Scientist: The site on this target, a DUF1027 domain-containing protein from the Terrabacteria group, includes the methionine at the very start of its chain. The target sequence is MIIETEVGSFEIVKNYRDAFDITKFVERYVDVAFDRYTYIVGDMASDILRLRGFSQDPKGVNGYKKIPDYINESCNHNCPFYVLKRIKKEQVKV

The starting nanobody, numbered sequentially along its chain, is QVQLQESGGGLVQAGGSLRLSCAASGSNISNYPMGWYRQAPGKEREFVAGISGKGYKLYADSVKGRFTISRDNAKNTVYLQMNSLKPEDTAVYYCAVKEDPAAGLMALLTMRDLYWGQGTQVTVSS

Predicted complex (target, then binder):
């Protein structure tokens, strides 16, 4: 599933336990915090939505390969979470 | 009672384009979630694209980058621009509107509590 919003377009890569709410995602999105990241993880570990960005470079400081460890450490057992991958805008104007 | 009428279907060669329209009458649909769905012969109806009352858009992976949903509230109409058409896009295309304007965009995936249009045939030849 692909979403389009004013904060960007994303592929829903993972949606564990139907965690994704597009309105809450847009409300929590902060451009200076997340625009630089290809991957965004949302989790419900603390009663409210928490967002964290991960880079496309798997060897980077916050590389996307660290997402499983982040979920395992930050999401209490069975907590709802999702993983979004940013889609660069297509050059075709519509 | 809202009435939905699709138009713009037809026969097109692979790689071609079509623009489907879904004109609503009997009610203003400008703040309602709306979707396009398709059904090929012998297959279940599947979600194609959706648009929320706020204008957020949702697409199936199979149509990513090829199809664009849009809304013209002045004409009470929703469109589906279909580019780079493939034979596997051959189906009857339906538009639908959620009964509840407060429903979330993801609720279109349930196919519940919808008012359906009549459908328009799209046939893509190889």
């Amino acid at each position: 599933m692909i979403i389009e919003t004013e904060v960007g377009s994303f592929e829903i890569v993972k949606n564990y336990r139907d965690a994704f709410d597009i309105t809450k995602f847009v409300e929590r999105y902060v451009d200076v915090a997340f625009d630089r990241y290809t991957y965004i993880v949302g989790d419900m570990a603390s009663d409210i939505l928490r967002l964290r960005g991960f880079s496309q470079d798997p060897k980077g400081v916050n590389g996307y390969k660290k997402i499983p460890d982040y979920i395992n450490e930050s999401c209490n057992h069975n907590c709802p979470f999702y993983v979004l991958k940013r889609i660069k805008k297509e050059q075709v104007k519509v | 009672q809202v009435q939905l009428q699709e138009s713009g279907g037809g026969l097109v060669q692979a790689g071609g384009s079509l623009r489907l329209s879904c004109a609503a009458s009997g009610s203003n649909i400008s703040n309602y979630p709306m979707g396009w769905y398709r059904q090929a012969p012998g297959k279940e109806r599947e979600f194609v694209a959706g648009i929320s009352g706020k204008g957020y858009k949702l697409y199936a992976d199979s149509v990513k980058g090829r199809f664009t949903i849009s809304r013209d509230n002045a004409k009470n109409t929703v469109y589906l621009q279909m580019n780079s058409l493939k034979p596997e896009d051959t189906a009857v295309y339906y538009c639908a509107v959620k009964e509840d304007p407060a429903a979330g965009l993801m609720a279109l995936l349930t196919m519940r509590d919808l008012y359906w249009g009549q459908g328009t045939q799209v046939t893509v030849s190889s």

How do the two meet?

Colleague: The binder's F47, L58 and L109 gather around that methionine, the target's M1. CDR2 runs alongside the target strand bearing I2 and E4, while CDR3 reaches the target's I12, F20 and I22. All the structures and effects here come from a prediction model, and real binding may differ.

Scientist: Take L109V, in the binder's CDR3, where the leucine rests against the target's M1. What happens?

Colleague: Predicted binding is reduced, and the variant has no reliable placement on the target. Valine is shorter and branches close to the backbone, so it probably cannot reach the methionine as leucine does. The starting design remains the running best.

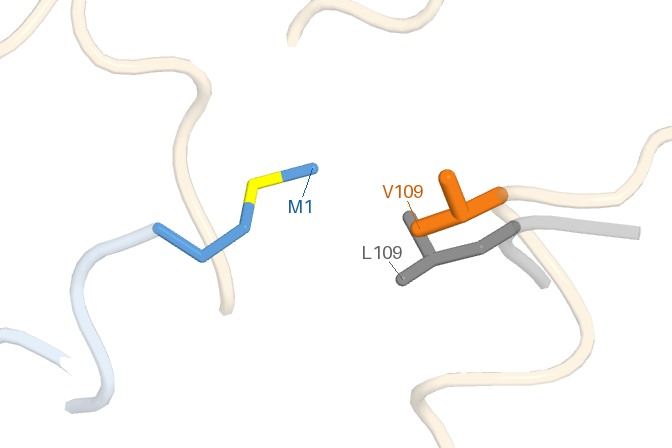
L109V near the target's M1, with the old side chain gray, the new one orange and target residues blue. Each close-up shows one of several predicted models, with close polar atoms joined by dashes; the text counts only contacts that most of the models share.

Scientist: What about L105F? That CDR3 leucine touches the target's I22.

Colleague: Predicted binding is essentially unchanged, so the leucine stays. Phenylalanine meets the same I22, which suggests that either hydrophobic side chain serves and the ring adds little.

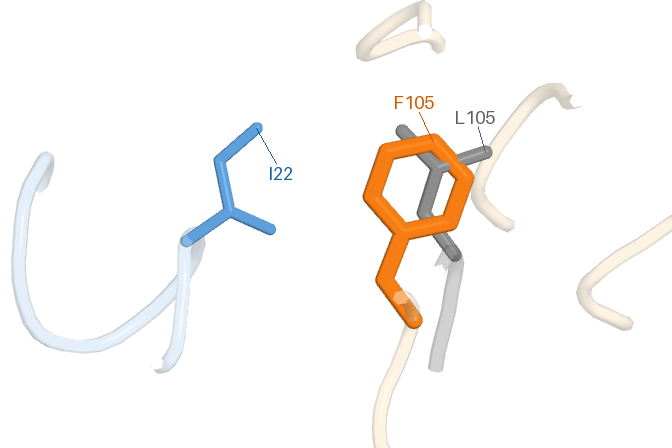
L105F with the target's I22.

Scientist: Suppose Y56E and Y59R go into CDR2 together. Y56 lies against the target's T5, E6, I22 and V26, and Y59 contacts E4 and makes a backbone hydrogen bond with I2.

Colleague: The pair is predicted to diminish binding and is dropped. No dependable binding mode emerges. Glutamate at 56 would put a negative charge near E6 and uncover hydrophobic surface, but the loss of the ring at 59 could matter too.

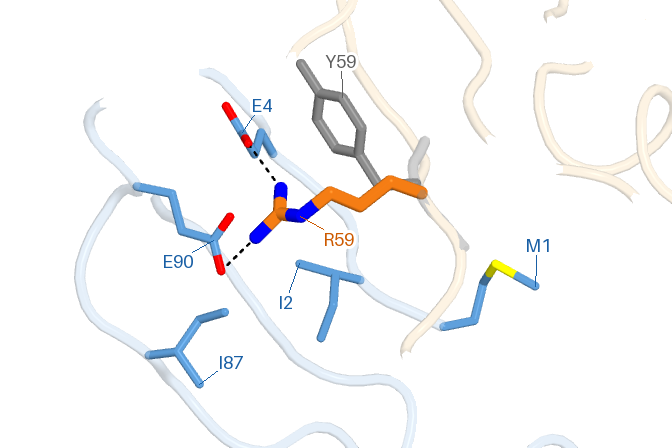
Y59R with the target's M1, I2, E4, I87 and E90.

Scientist: And Y56W alone, replacing the tyrosine on T5, E6, I22 and V26?

Colleague: That is computed to be favorable, and it becomes the running best. Tryptophan still covers the target's T5, I22 and V26, reaches T23, and hydrogen-bonds to E6. Its broader ring, carrying an NH donor, seems to suit a partly hydrophobic patch with an acid at its edge.

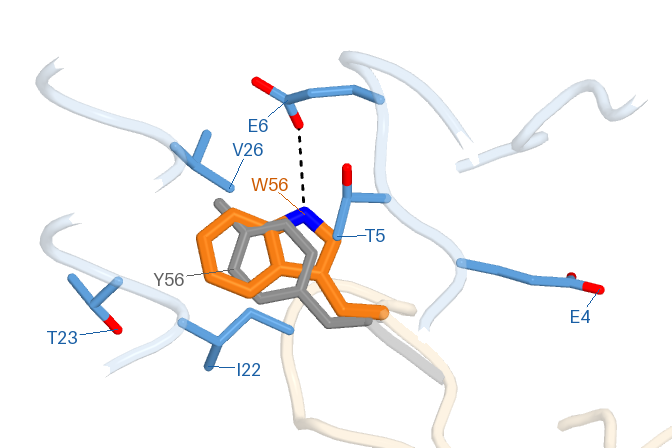
Y56W among the target's E4, T5, E6, I22, T23 and V26.

Scientist: How does Y59P fare? The tyrosine leans on the target's E4 and pairs its backbone with I2.

Colleague: Predicted binding is sharply reduced, and the model cannot settle on a complex. Proline has no backbone NH and fits poorly within a paired strand, so it probably disrupts the link to I2, besides removing the ring beside E4.

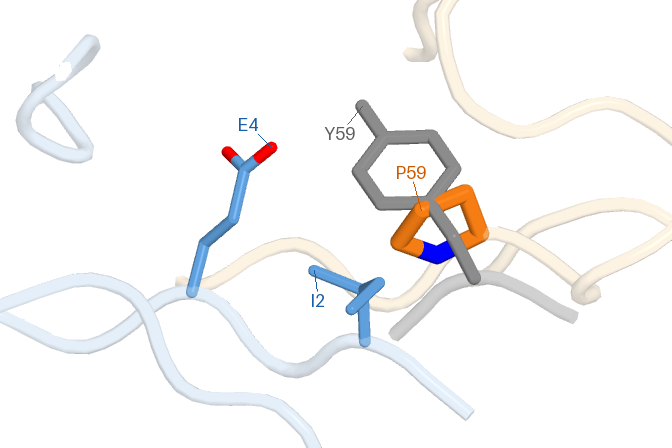
Y59P beside the target's I2 and E4.

Scientist: Consider L58G with L109D. Both binder leucines contact the target's M1.

Colleague: Together they are computed to be strongly unfavorable, leaving the binder's position uncertain. Glycine removes a side chain and aspartate brings charge into a hydrophobic cluster. Either could spoil the fit around M1, and this variant cannot separate them.

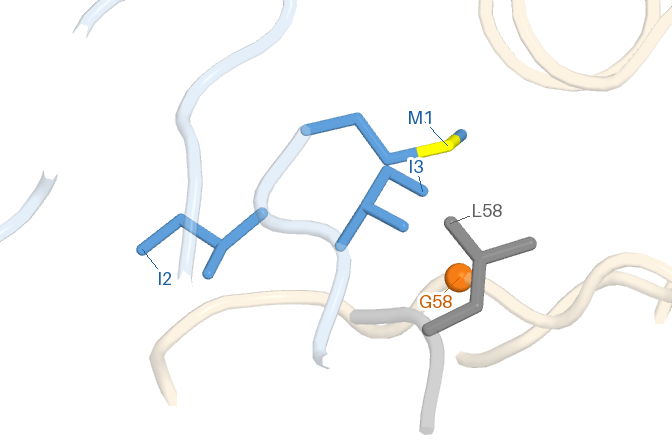
L58G near the target's M1, I2 and I3.

Scientist: What does K57D do? This CDR2 lysine is hydrogen-bonded to the target's E4, backbone to backbone.

Colleague: It is predicted to diminish binding greatly, with no trustworthy arrangement of the two chains. Aspartate could in principle make the same backbone bond, but it turns a positive charge negative beside E4. It also favors strands less, so repulsion and backbone preference may both contribute.

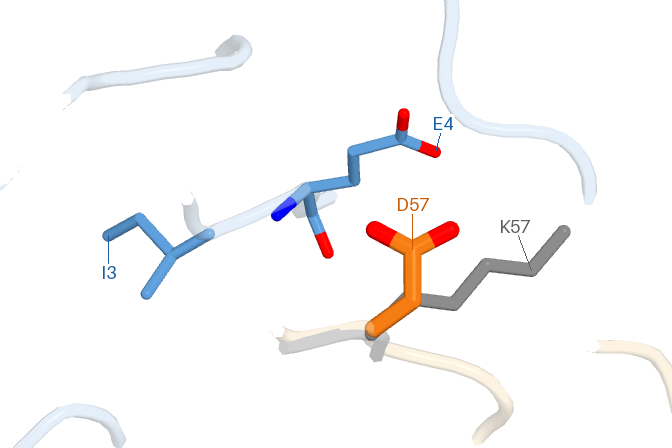
K57D laid onto the earlier design's pose, with the target's I3 and E4.

Scientist: Now K54R plus L58T, both in CDR2. K54 has no lasting contact with the target, while L58 touches M1.

Colleague: Predicted binding is heavily reduced, and the docking becomes unreliable. A smaller, more polar neighbor for M1 is a plausible cause, though the arginine's share is unknown.

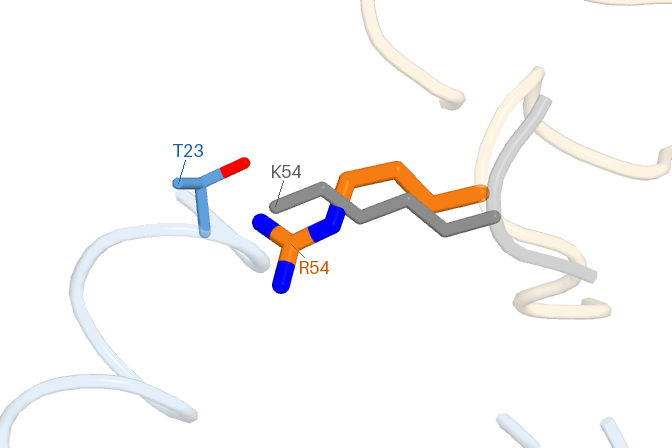
K54R laid onto the earlier design's pose, with the target's T23.

Scientist: And L58P by itself, at that same leucine against M1?

Colleague: The replacement is computed to be very unfavorable, without a well-defined complex. Position 58 lies between the binder residues that pair with the target's backbone, so proline may distort that strand as well as giving up leucine's contact.

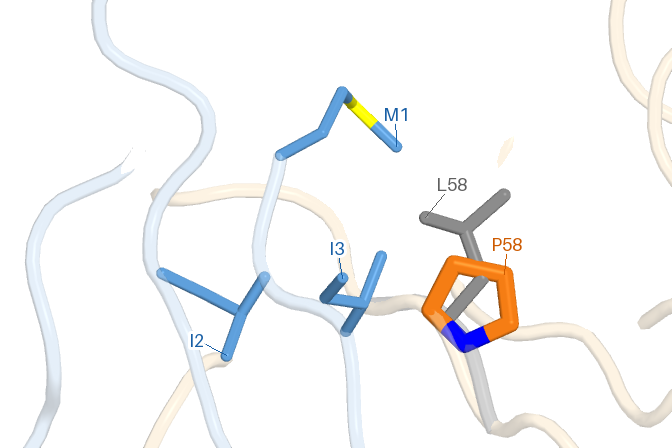
L58P laid onto the earlier design's pose, with the target's M1, I2 and I3.

Scientist: What of Y59S with L109T? The tyrosine engages the target's I2 and E4, and the leucine meets M1.

Colleague: This combination is predicted to diminish binding severely, and where the binder sits is unclear. Both replacements trade a large side chain for a small polar one, probably leaving gaps. Threonine resembles the earlier valine in shape, but neither replacement can take the blame alone. The running best still carries only Y56W.

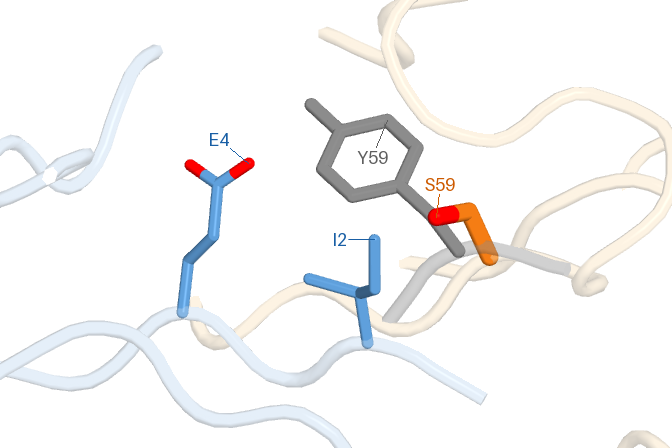
Y59S beside the target's I2 and E4.

Scientist: Next is G104D, in CDR3. The glycine makes no consistent contact with the target.

Colleague: Predicted binding is greatly improved, making this the running best. The aspartate nestles against the target's D21 and I22, and hydrogen-bonds to the backbone of I22 and T23 and to the T23 side chain. The binder's M106 also gains contact with I22. Since I22 and T23 begin a helix, the carboxylate probably caps their exposed NH groups, which apparently outweighs the like charge of nearby D21.

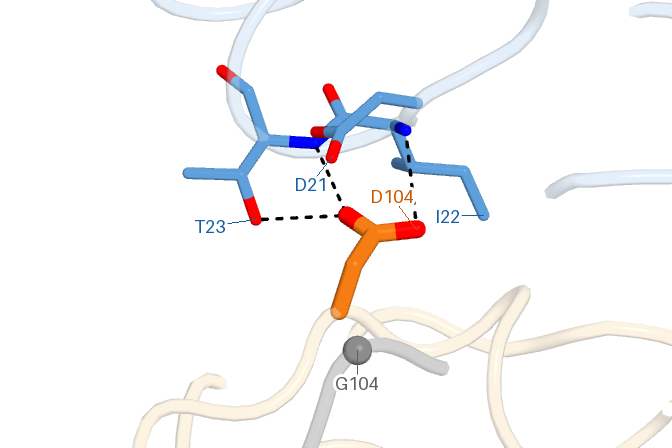
G104D with the target's D21, I22 and T23.

Scientist: What about K57Y? Here the lysine lies along the target's E4 and shares the backbone bond with it.

Colleague: It is computed to be unfavorable, so lysine is kept. Tyrosine preserves both the bond and the side-chain contact, so the contacts do not explain the drop. A preference for positive charge near E4 would fit both this and the larger loss with aspartate.

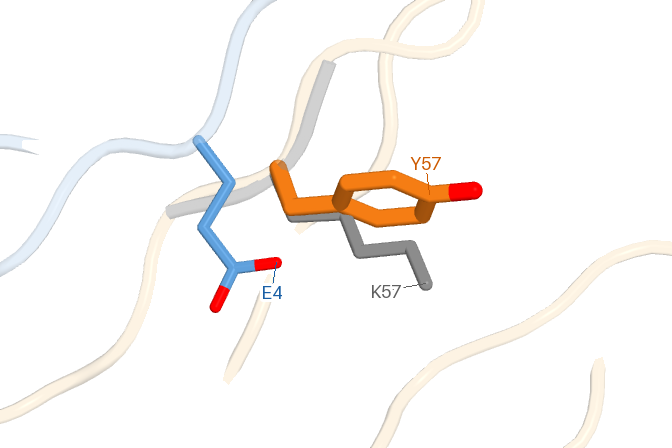
K57Y beside the target's E4.

Scientist: Take P33N in CDR1 together with G55L in CDR2. Neither original residue stays in touch with the target.

Colleague: The pair is predicted to boost binding, and both join the running best. Neither new residue makes a persistent contact either, so the interface offers no explanation. Altered loop shape is possible, but the credit cannot be divided.

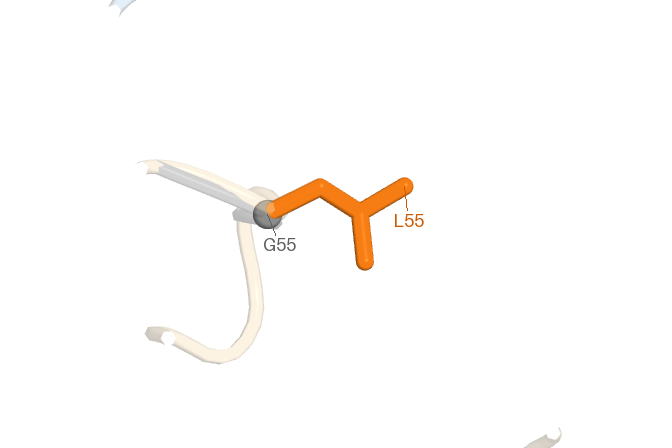
G55L, with no target residue close enough to be drawn.

Scientist: And D104F? The aspartate sits by the target's D21 and hydrogen-bonds at I22 and T23.

Colleague: Predicted binding is much reduced, and the aspartate stays. Phenylalanine only grazes D21 and T23, and the hydrogen bonds disappear. The binder's M106 loses the target's I12 and I22, and a new salt bridge from the binder's K64 to the target's E11 does not make up for it. As with glycine, there is no side-chain acceptor, which suggests this spot rewards hydrogen bonding more than bulk.

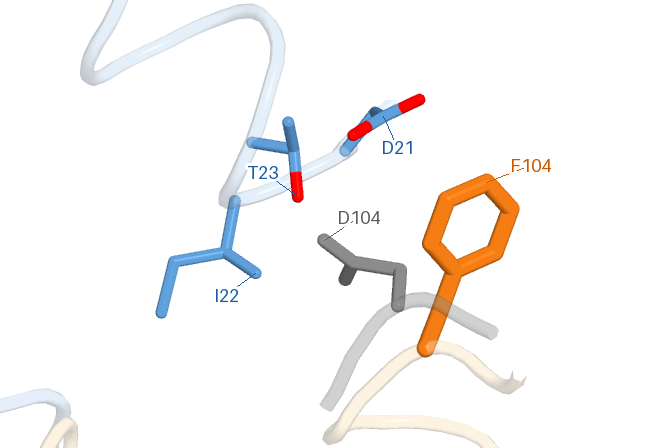
D104F with the target's D21, I22 and T23.

Scientist: How about N28T, at a CDR1 asparagine with no regular target contact?

Colleague: Predicted binding is about the same, and the replacement is not adopted. Threonine does not engage the target either, as might be expected of a mild polar exchange outside the interface.

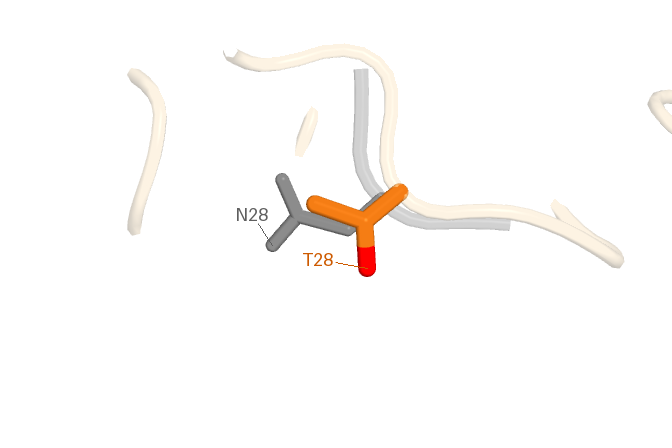
N28T, with no target residue near enough to be shown.

Scientist: What if W56Y restores the tyrosine? The tryptophan spans the target's T5, E6, I22, T23 and V26, with a hydrogen bond to E6.

Colleague: This is computed to be roughly neutral, and the running best keeps tryptophan. Tyrosine gives up T23 and the hydrogen bond but covers the rest, and the binder's D61 is no longer close to the like-charged target E11. Tryptophan's earlier advantage seems to depend on the surrounding design, perhaps mattering less once D104 holds T23.

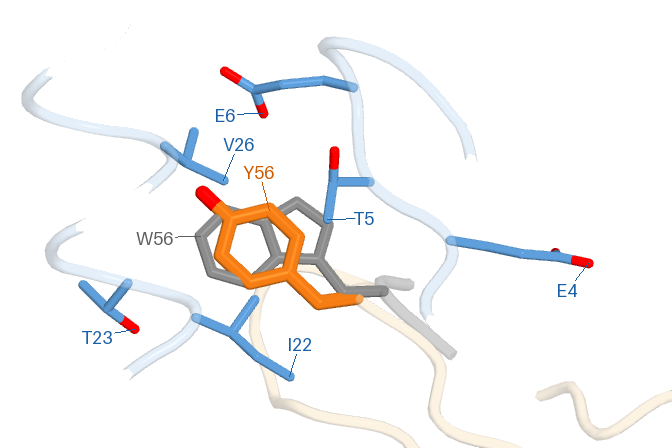
W56Y among the target's E4, T5, E6, I22, T23 and V26.

Scientist: And K57D in the present running best, where the lysine still pairs its backbone with the target's E4?

Colleague: Once more it is predicted to diminish binding drastically, with no credible placement for the binder. The intervening replacements do not rescue it, consistent with a local mismatch between aspartate and the strand at E4.

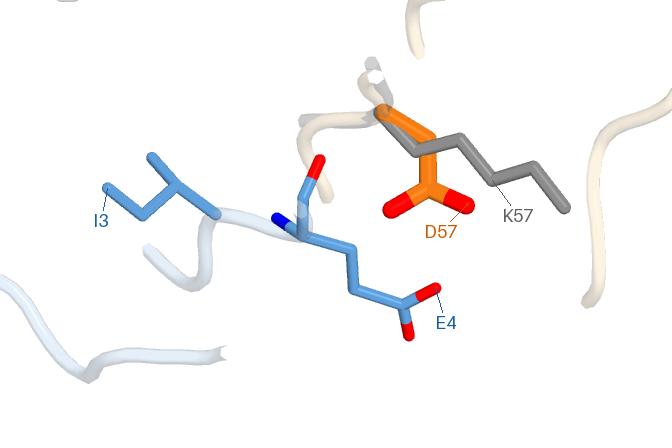
K57D laid onto the earlier design's pose, beside the target's I3 and E4.

Scientist: Which design comes out best overall?

Colleague: The one carrying P33N, G55L, Y56W and G104D. Its predicted binding is greatly improved over the start, and its interface is modelled with confidence. Its sequence is QVQLQESGGGLVQAGGSLRLSCAASGSNISNYNMGWYRQAPGKEREFVAGISGKLWKLYADSVKGRFTISRDNAKNTVYLQMNSLKPEDTAVYYCAVKEDPAADLMALLTMRDLYWGQGTQVTVSS

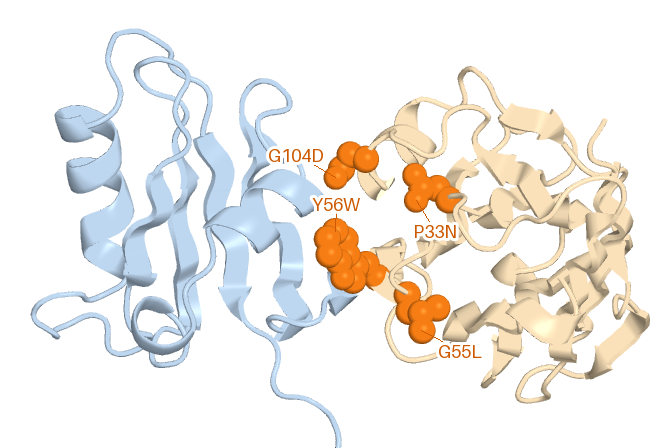
The whole final complex, with the target pale blue, the binder pale orange and side chains that differ from the start as orange spheres.

Scientist: So what does this target want from a binder?

Colleague: The predictions favor a hydrophobic cradle for the target's M1, made by the binder's F47, L58 and L109, with D61 bonding to the methionine's backbone. They favor an intact CDR2 strand paired with the target's I2 and E4, with lysine at 57 and tyrosine at 59. Position 56 suits a large aromatic, tryptophan or tyrosine, over the target's T5, I22 and V26.

In CDR3, the largest predicted gain comes from aspartate at 104, hydrogen-bonding to the start of the target's helix. Beside it, leucine or phenylalanine at 105 and methionine at 106 cover the hydrophobic surface of the target's I12, F20 and I22. The predictions argue against proline at 58 or 59, giving up lysine at 57, especially for aspartate, a bulky hydrophobic ring at 104, and smaller or polar side chains around the target's M1.